Swapping side chains on a minibinder for a Paenibacillus DUF6843 protein

The target is a DUF6843 domain-containing protein from Paenibacillus.

Target sequence: MKKAVLLLIPLLLVLESCSSNKRSPNTYLIPQNYVGWVHIIYNQEGLKAIEKDNGRNIFSIPESGVLKTSAPDAEYGVASDEFYYYDEQNKQQKLDVEKMIHGQNIGKGESVDNNGKNNGPTVQSFFVGTETELQNTPYPGYPDELMK

Starting minibinder sequence: GAENLQSLAPYALLPAKDPEFLARFRDSVSVNPFIRPDITEEEFVDHIVAEVEDYFERKEGRPPSPEQLAEVRRLARELYPVRRAGVERRRAAQ

The predicted pose of the binder on its target:
Amino acid sequence: MKKAVLLLIPLLLVLESCSSNKRSPNTYLIPQNYVGWVHIIYNQEGLKAIEKDNGRNIFSIPESGVLKTSAPDAEYGVASDEFYYYDEQNKQQKLDVEKMIHGQNIGKGESVDNNGKNNGPTVQSFFVGTETELQNTPYPGYPDELMK
Amino acid sequence: GAENLQSLAPYALLPAKDPEFLARFRDSVSVNPFIRPDITEEEFVDHIVAEVEDYFERKEGRPPSPEQLAEVRRLARELYPVRRAGVERRRAAQ
Repeated sequence: MKKAVLLLIPLLLVLESCSSNKRSPNTYLIPQNYVGWVHIIYNQEGLKAIEKDNGRNIFSIPESGVLKTSAPDAEYGVASDEFYYYDEQNKQQKLDVEKMIHGQNIGKGESVDNNGKNNGPTVQSFFVGTETELQNTPYPGYPDELMK
Repeated sequence: GAENLQSLAPYALLPAKDPEFLARFRDSVSVNPFIRPDITEEEFVDHIVAEVEDYFERKEGRPPSPEQLAEVRRLARELYPVRRAGVERRRAAQ
């Protein structure tokens, strides 16, 4: 009989509840040889939505490192995200996230109204490059586009 | 390959649950571009609280509980030395 299988199922359900905020996974396509901060600026009316492909959200990062999108906000939660360099021939090289992706964060652009409330867009950021390259890059502050 | 799970979460989810998320978040705080390098501890704590309150307004339609805010303040104070060390490392490298 399969008694051991029955005992394992309840334990796995408990562990899943500890990580319950799941989302669709993201793929970030980064220009070949780009080293620096990437910023994704949400809620930009009139611009393109985020492309979807095979259940993944596809973020095509331009050469500037700043992607603006009409998507209203980031999708929060845990997922199996992937990061690639790609070239003009659409050849993709998967990045080792532990070595090449640093400082992932979500913040808010600054657009303070008359009541002191910040109504700026969600901005998602991460650094692309080695740890040495990160330490040698000047602190960026707020992206200039968010200060306008 | 190894699985590479990524968490995108506002500060409101930090007390939760995943030690691997918390470790990555401490690293993120070290280099966060939205936090100016000369921020004081109380300014840093207020900044984090404001972001949590904004998240709750936008996604939950209600303010965070007093218990949640107390935990956020506690975590922000714990993270401030991590932020200061990160700023000092970048300053020394520049």

All structures and binding effects described here are predicted by computation, and none has been measured.

What does D54Q+Q94R do to the starting design? The binder's Asp54, in helix 3, forms a salt bridge with target Lys108, while its C-terminal Gln94 hydrogen-bonds to the backbone of target Thr137 and rests against Pro138.

Prediction: The variant is far inferior by the score. It has no reliable placement on the target, so its contacts cannot be read. Losing the charge pair may contribute, but the two swaps cannot be judged separately here. The starting design remains the current lead.

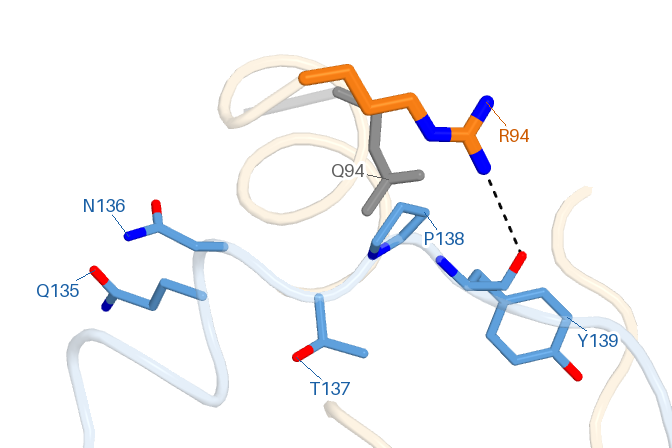
Q94R near target residues Gln135 to Tyr139, with the old side chain in gray, the new one in orange and the target's residues in blue. Dashes in these pictures mark polar contacts in a single prediction; the description keeps to bonds found in a majority of the models.

How does N4Y+S28N fare? The binder's loop residue Asn4 only grazes target Ala79, Ser80 and Asp81, and its Ser28, in helix 2, hydrogen-bonds to the backbone of target Gln104.

Prediction: Predicted affinity falls, and neither swap is kept. Asn28 retains the bond and also leans on target Gln104, but Tyr4 finds no lasting partner. The binder shifts, and its Glu57 loses a salt bridge to target Lys117. Added bulk at either position could be responsible.

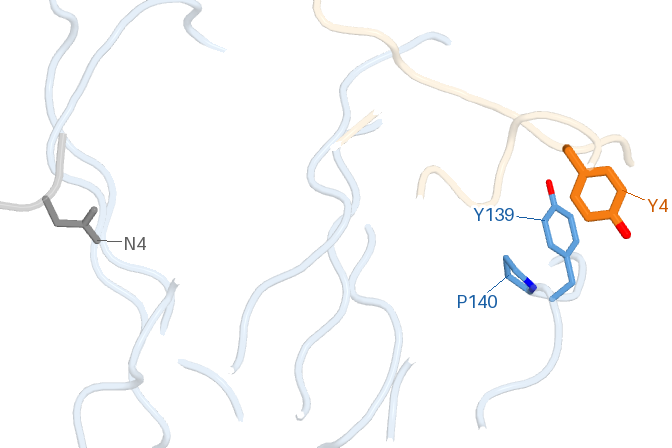
N4Y with target Tyr139 and Pro140, the old binder overlaid on the new pose.

What happens with D54S alone? It puts a short, neutral side chain in place of the helix 3 aspartate that pairs with target Lys108.

Prediction: This swap is expected to hurt and is left behind. Ser54 makes no stable contact, and as the binder moves, its Phe34 leaves target Leu146 and its Glu57 leaves target Lys117. Serine probably lacks the charge and reach to hold helix 3 against target Lys108.

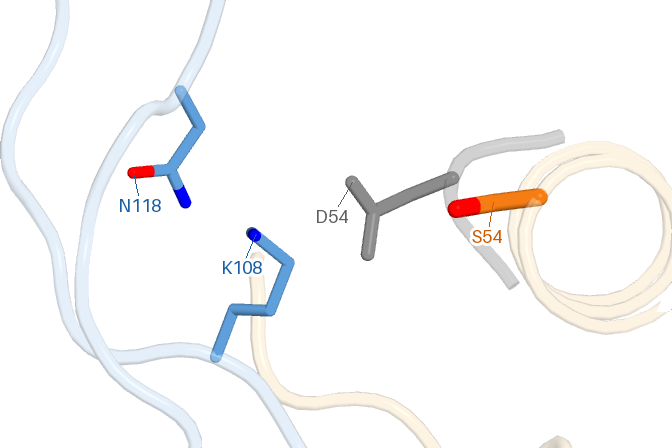
D54S with target Lys108 and Asn118.

What about R36M, which trades a positive charge for a flexible nonpolar chain? Arg36 lies in a binder loop and just brushes target Tyr139.

Prediction: Predicted affinity falls steeply, no dependable binding arrangement emerges, and Arg36 stays. Its light contact does not explain so large an effect, although its charge might support the loop or the approach to the target.

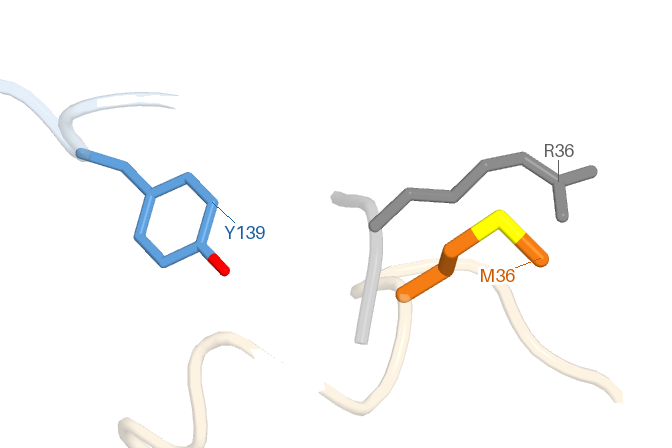
R36M with target Tyr139.

How does S7R+E57A compare with the current lead? The binder's loop residue Ser7 makes glancing contact with target Arg23, and its Glu57, in helix 3, forms a salt bridge with target Lys117.

Prediction: By the score, the pair is inferior and is dropped. Neither new residue holds on to the target. The binder shifts, losing the hydrogen bonds from its Arg83 to target Tyr139 and from its Gln94 to the backbone of target Thr137. Both swaps make the binder more positive near basic target residues, which may be unfavorable.

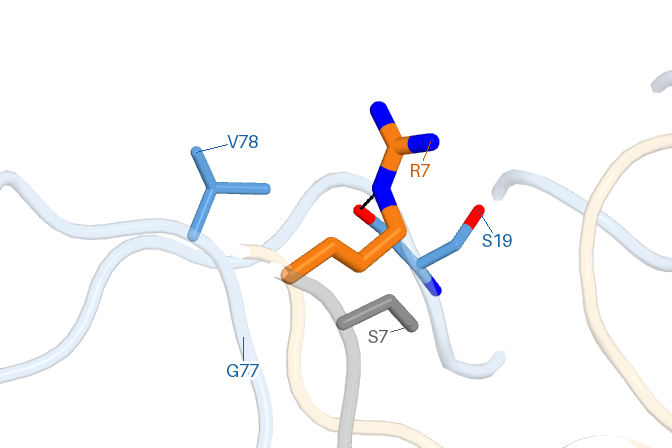
S7R with target Ser19, Gly77 and Val78.

What follows from N32D, which keeps nearly the same shape but adds a negative charge? In the binder loop after helix 2, Asn32 hydrogen-bonds through its backbone to target Tyr139.

Prediction: The swap is expected to hurt badly and is not adopted. The binder can no longer be placed with confidence. Since aspartate has the same backbone atoms, the likely cause is its charge, which may be costly to bury or may reshape the loop.

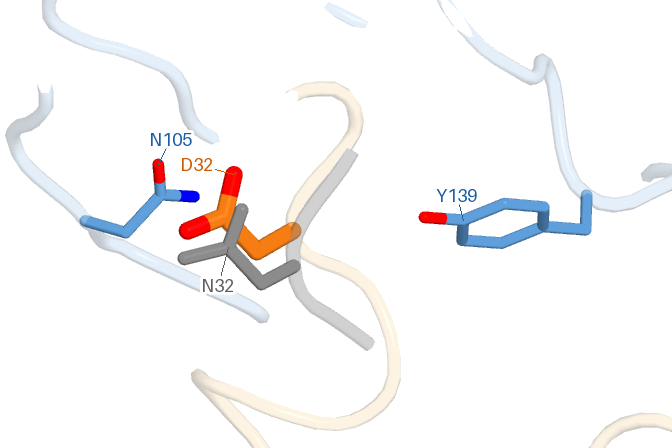
N32D with target Asn105 and Tyr139.

What is the effect of shortening two side chains with F34V+E57D? The binder's loop residue Phe34 nestles against target Val123, Tyr142 and Leu146, and its backbone hydrogen-bonds to that tyrosine. Binder Glu57 pairs with target Lys117.

Prediction: A large fall in predicted affinity rules out this variant, which has no trustworthy pose. Valine, short and branched next to the backbone, may fail to fill the hydrophobic site, though the shorter acid could share the blame.

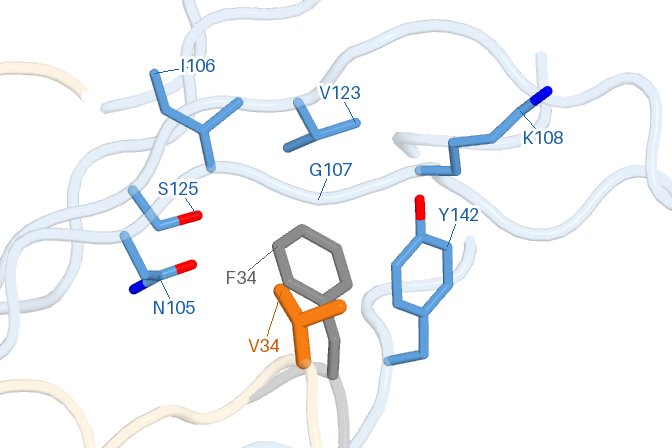
F34V with target residues including Ile106, Val123, Ser125 and Tyr142.

How does the same binder loop respond to P33L? Pro33 sits against target Trp37 and Pro140, and its backbone hydrogen-bonds to target Tyr139.

Prediction: Leucine is much inferior by the score, leaving the binding geometry uncertain, so proline stays. Its compact ring suits an aromatic neighbor and restrains the backbone, and leucine probably cannot do both jobs.

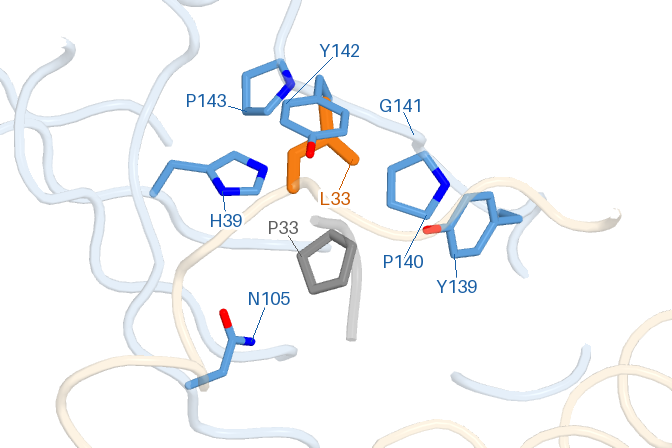
P33L with target residues including His39, Tyr139 and Pro140, the variant overlaid on the earlier design's pose.

What comes of V31T+R90T? The binder's Val31, in helix 2, touches target Trp37. Its Arg90, in helix 4, lies along target Tyr139 and hydrogen-bonds to the backbone of Thr137.

Prediction: Together the swaps are expected to hurt, and both are discarded. The binder sits differently, with Thr31 only skimming target Gln104 and Thr90 lacking a regular partner. Threonine may be too polar for the first site, too short for the second, or both.

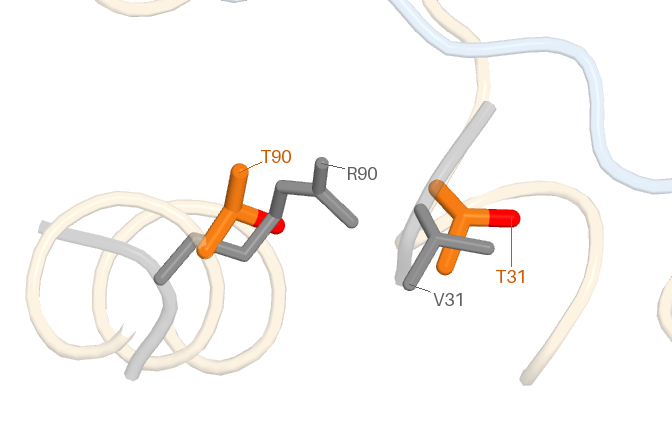
V31T+R90T with the old binder overlaid on the new pose and no target residue near enough to draw.

What does Y55R change? Tyr55, in binder helix 3, rests against target Tyr76, and the swap replaces its ring with a long, charged chain.

Prediction: Predicted affinity falls, so the starting design is still the current lead. The binder takes up a different position, where Arg55 makes no persistent contact. Target Tyr76 seems to favor a broad aromatic surface at this spot.

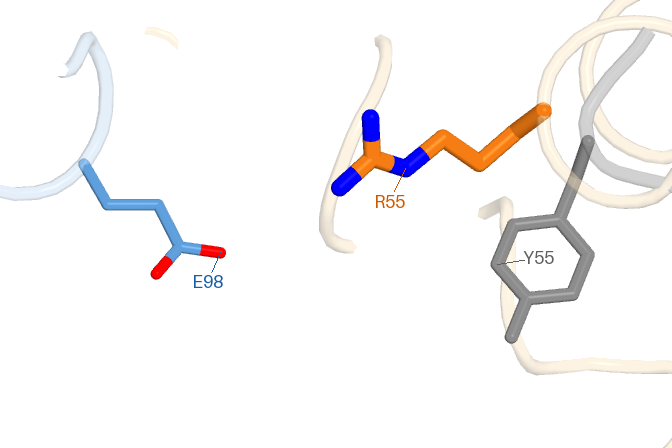
Y55R with target Glu98, the old binder overlaid on the new pose.

How does L8N+A9Y play out in the binder's N-terminal loop? Leu8 lies against target Arg23 and Gln124, while Ala9 lightly touches target Tyr76 and Ile106.

Prediction: This variant is superior by the score and becomes the current lead. Asn8 contacts target Tyr76 and Ile106 and makes a backbone-to-backbone hydrogen bond with Gly77. Binder Tyr9 covers that glycine and hydrogen-bonds to the backbone of target Asn21. The binder shifts, moving its Arg58 away from the like charge of target Lys108 but breaking the bond from its Arg90 to target Thr137. A closer fit along the target loop plausibly explains the gain, though neither swap can be credited alone.

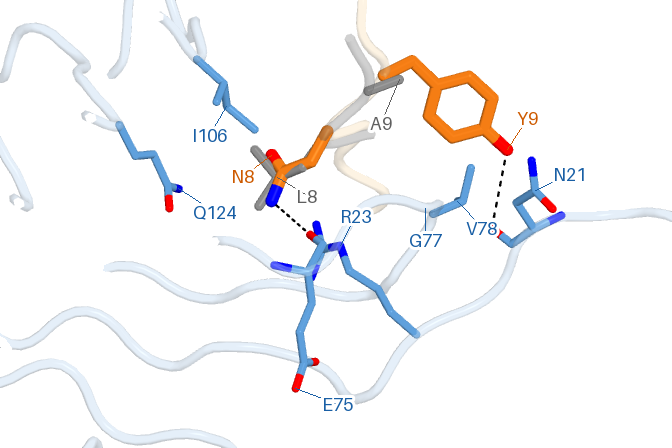
L8N+A9Y with target residues including Asn21, Arg23, Gly77, Ile106 and Gln124.

What happens when S30P is added? Ser30 sits in binder helix 2 and has no consistent contact with the target.

Prediction: Proline is expected to hurt greatly and is not kept. Its backbone gains a hydrogen bond to target Tyr139, but the binder moves, and its Ser28, Asp54 and Glu57 lose interactions with target Gln104, Lys108 and Lys117, respectively. Proline cannot donate a helical hydrogen bond, so it may distort helix 2.

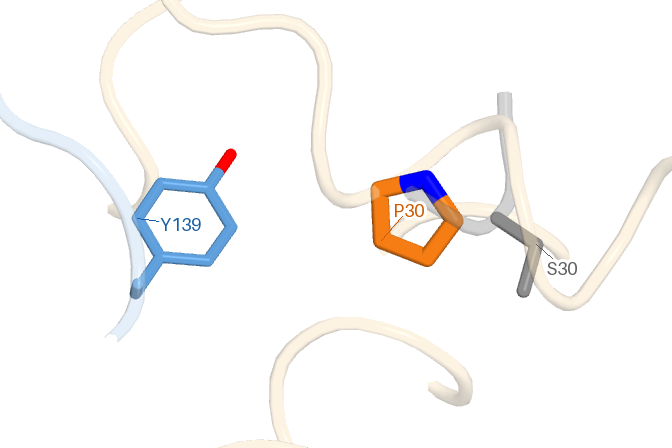
S30P with target Tyr139.

How does K59Y fare in binder helix 3? Lys59 forms a salt bridge with target Asp73 and lies against target Tyr76.

Prediction: The variant is inferior by the score, and lysine stays. Tyr59 still meets target Tyr76 and hydrogen-bonds to Asp73 and the backbone of Ala74. However, binder Arg58 loses a hydrogen bond to target Tyr76, binder Asp54 loses packing against target Lys108, and binder Glu20 nears the similarly charged target Glu98. Neutral hydrogen bonds apparently do not make up for the charge pair and these disturbances.

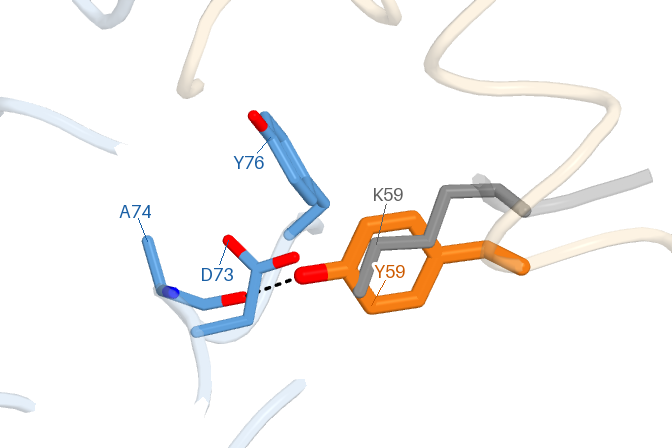
K59Y with target Asp73, Ala74 and Tyr76.

What does F34L do? In the current lead, the ring of this binder loop residue touches target Val123 and Tyr142.

Prediction: Predicted affinity rises, and the swap joins L8N+A9Y in the current lead. Leu34 keeps both contacts, adds target Gly109 and forms a main-chain hydrogen bond with the backbone of target Glu110. Binder Arg36 gains a salt bridge to that glutamate, while binder Glu57 loses its own to target Lys117. Leucine reaches farther than the valine tried earlier and is less bulky than phenylalanine, so it may fill the site while letting the loop settle closer.

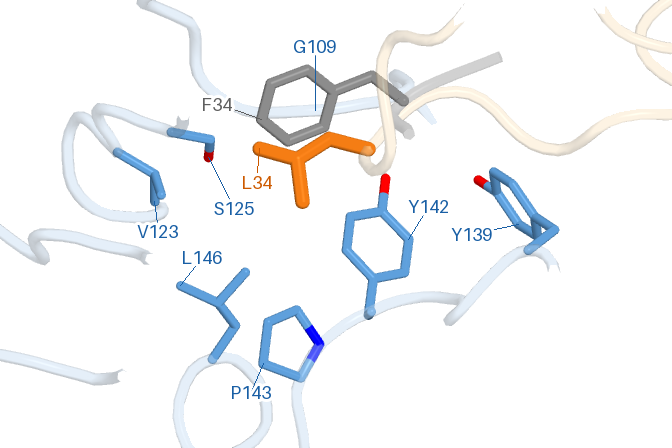
F34L with target residues including Gly109, Val123, Tyr142 and Pro143.

What results from removing a side chain with N4G? The binder's loop residue Asn4 now hydrogen-bonds to target Asp81 and Gln104, rests on that aspartate, and bonds through its backbone to target Arg23 and Ala79.

Prediction: The swap is expected to help and is carried into the current lead. Gly4 has no lasting contact, and the shifted binder gives up packing against target Arg23, Gly77 and Val78, while its Asn8 regains the backbone bond with target Gly77. These contacts do not readily explain the gain. Glycine may let the loop relax in a way that asparagine and the earlier tyrosine cannot.

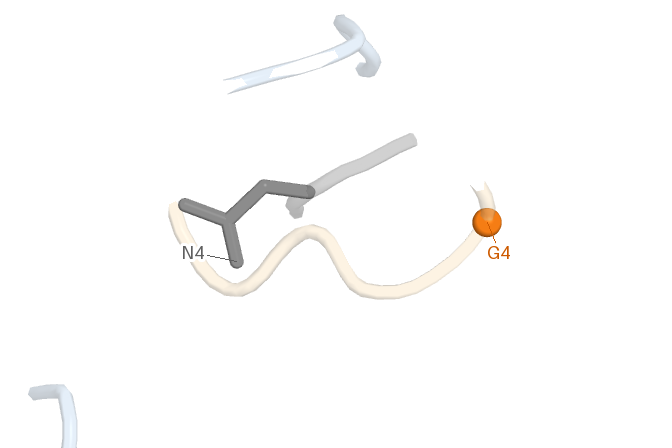
N4G with the old binder overlaid on the new pose and no target residue within drawing range.

What about R58I? Arg58, in binder helix 3, forms a salt bridge with target Asp73 and hydrogen-bonds to target Tyr76, but is again near the positive charge of target Lys108.

Prediction: Predicted affinity falls sharply, and arginine is retained. Ile58 scarcely reaches target Asp73. Although hydrogen bonds return elsewhere, binder Pro10, Pro33 and Leu34 come away from target Tyr76, Pro140 and Gly109, respectively. Arginine's polar interactions probably outweigh the nearby repulsion.

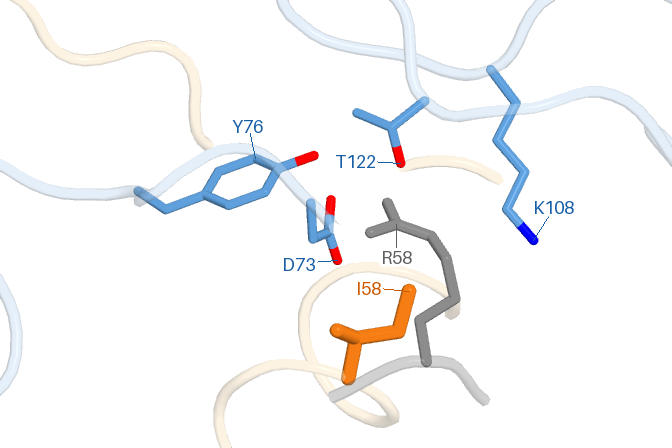
R58I with target Asp73, Tyr76, Lys108 and Thr122.

The best design overall carries N4G+L8N+A9Y+F34L. It is far superior to the start by the score, and its interface is predicted with confidence.

Final sequence: GAEGLQSNYPYALLPAKDPEFLARFRDSVSVNPLIRPDITEEEFVDHIVAEVEDYFERKEGRPPSPEQLAEVRRLARELYPVRRAGVERRRAAQ

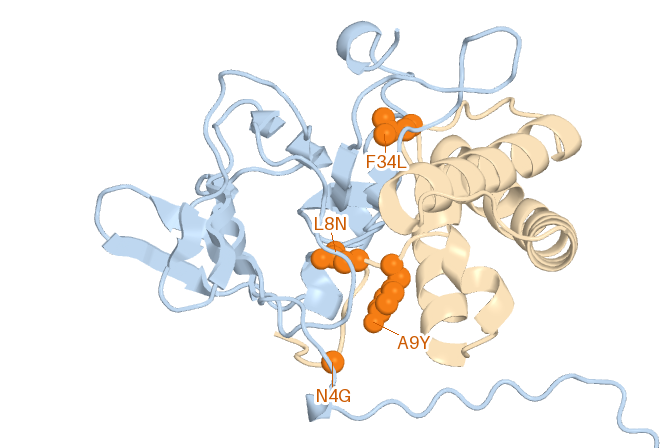
The whole final complex, with the target in pale blue, the binder in pale orange and the side chains that differ from the start as orange spheres.

The predictions favor a binder loop fitted to the target's hydrophobic surface, with a rigid Pro33 against target Trp37 and Pro140, and a medium-sized nonpolar Leu34 against target Val123 and Tyr142. That loop does best with a neutral Asn32 and with Arg36, which ends up paired with target Glu110. On binder helix 3, they favor an acid at 54 for target Lys108, an aromatic ring at 55 for target Tyr76, and long positive side chains at 58 and 59 for target Asp73. Near the binder's N-terminus, they favor a flexible Gly4, with Asn8 and Tyr9 together along target Gly77 and Val78.

The changes to avoid, by these predictions, are removing those charge pairs, putting proline at binder position 30 or an acid at 32, and replacing the rings at 33 and 55 with flexible chains. Binder Val31, against target Trp37, and binder Arg90, against target Tyr139, also look worth keeping, and valine at 34 looks risky, though that evidence comes only from paired swaps.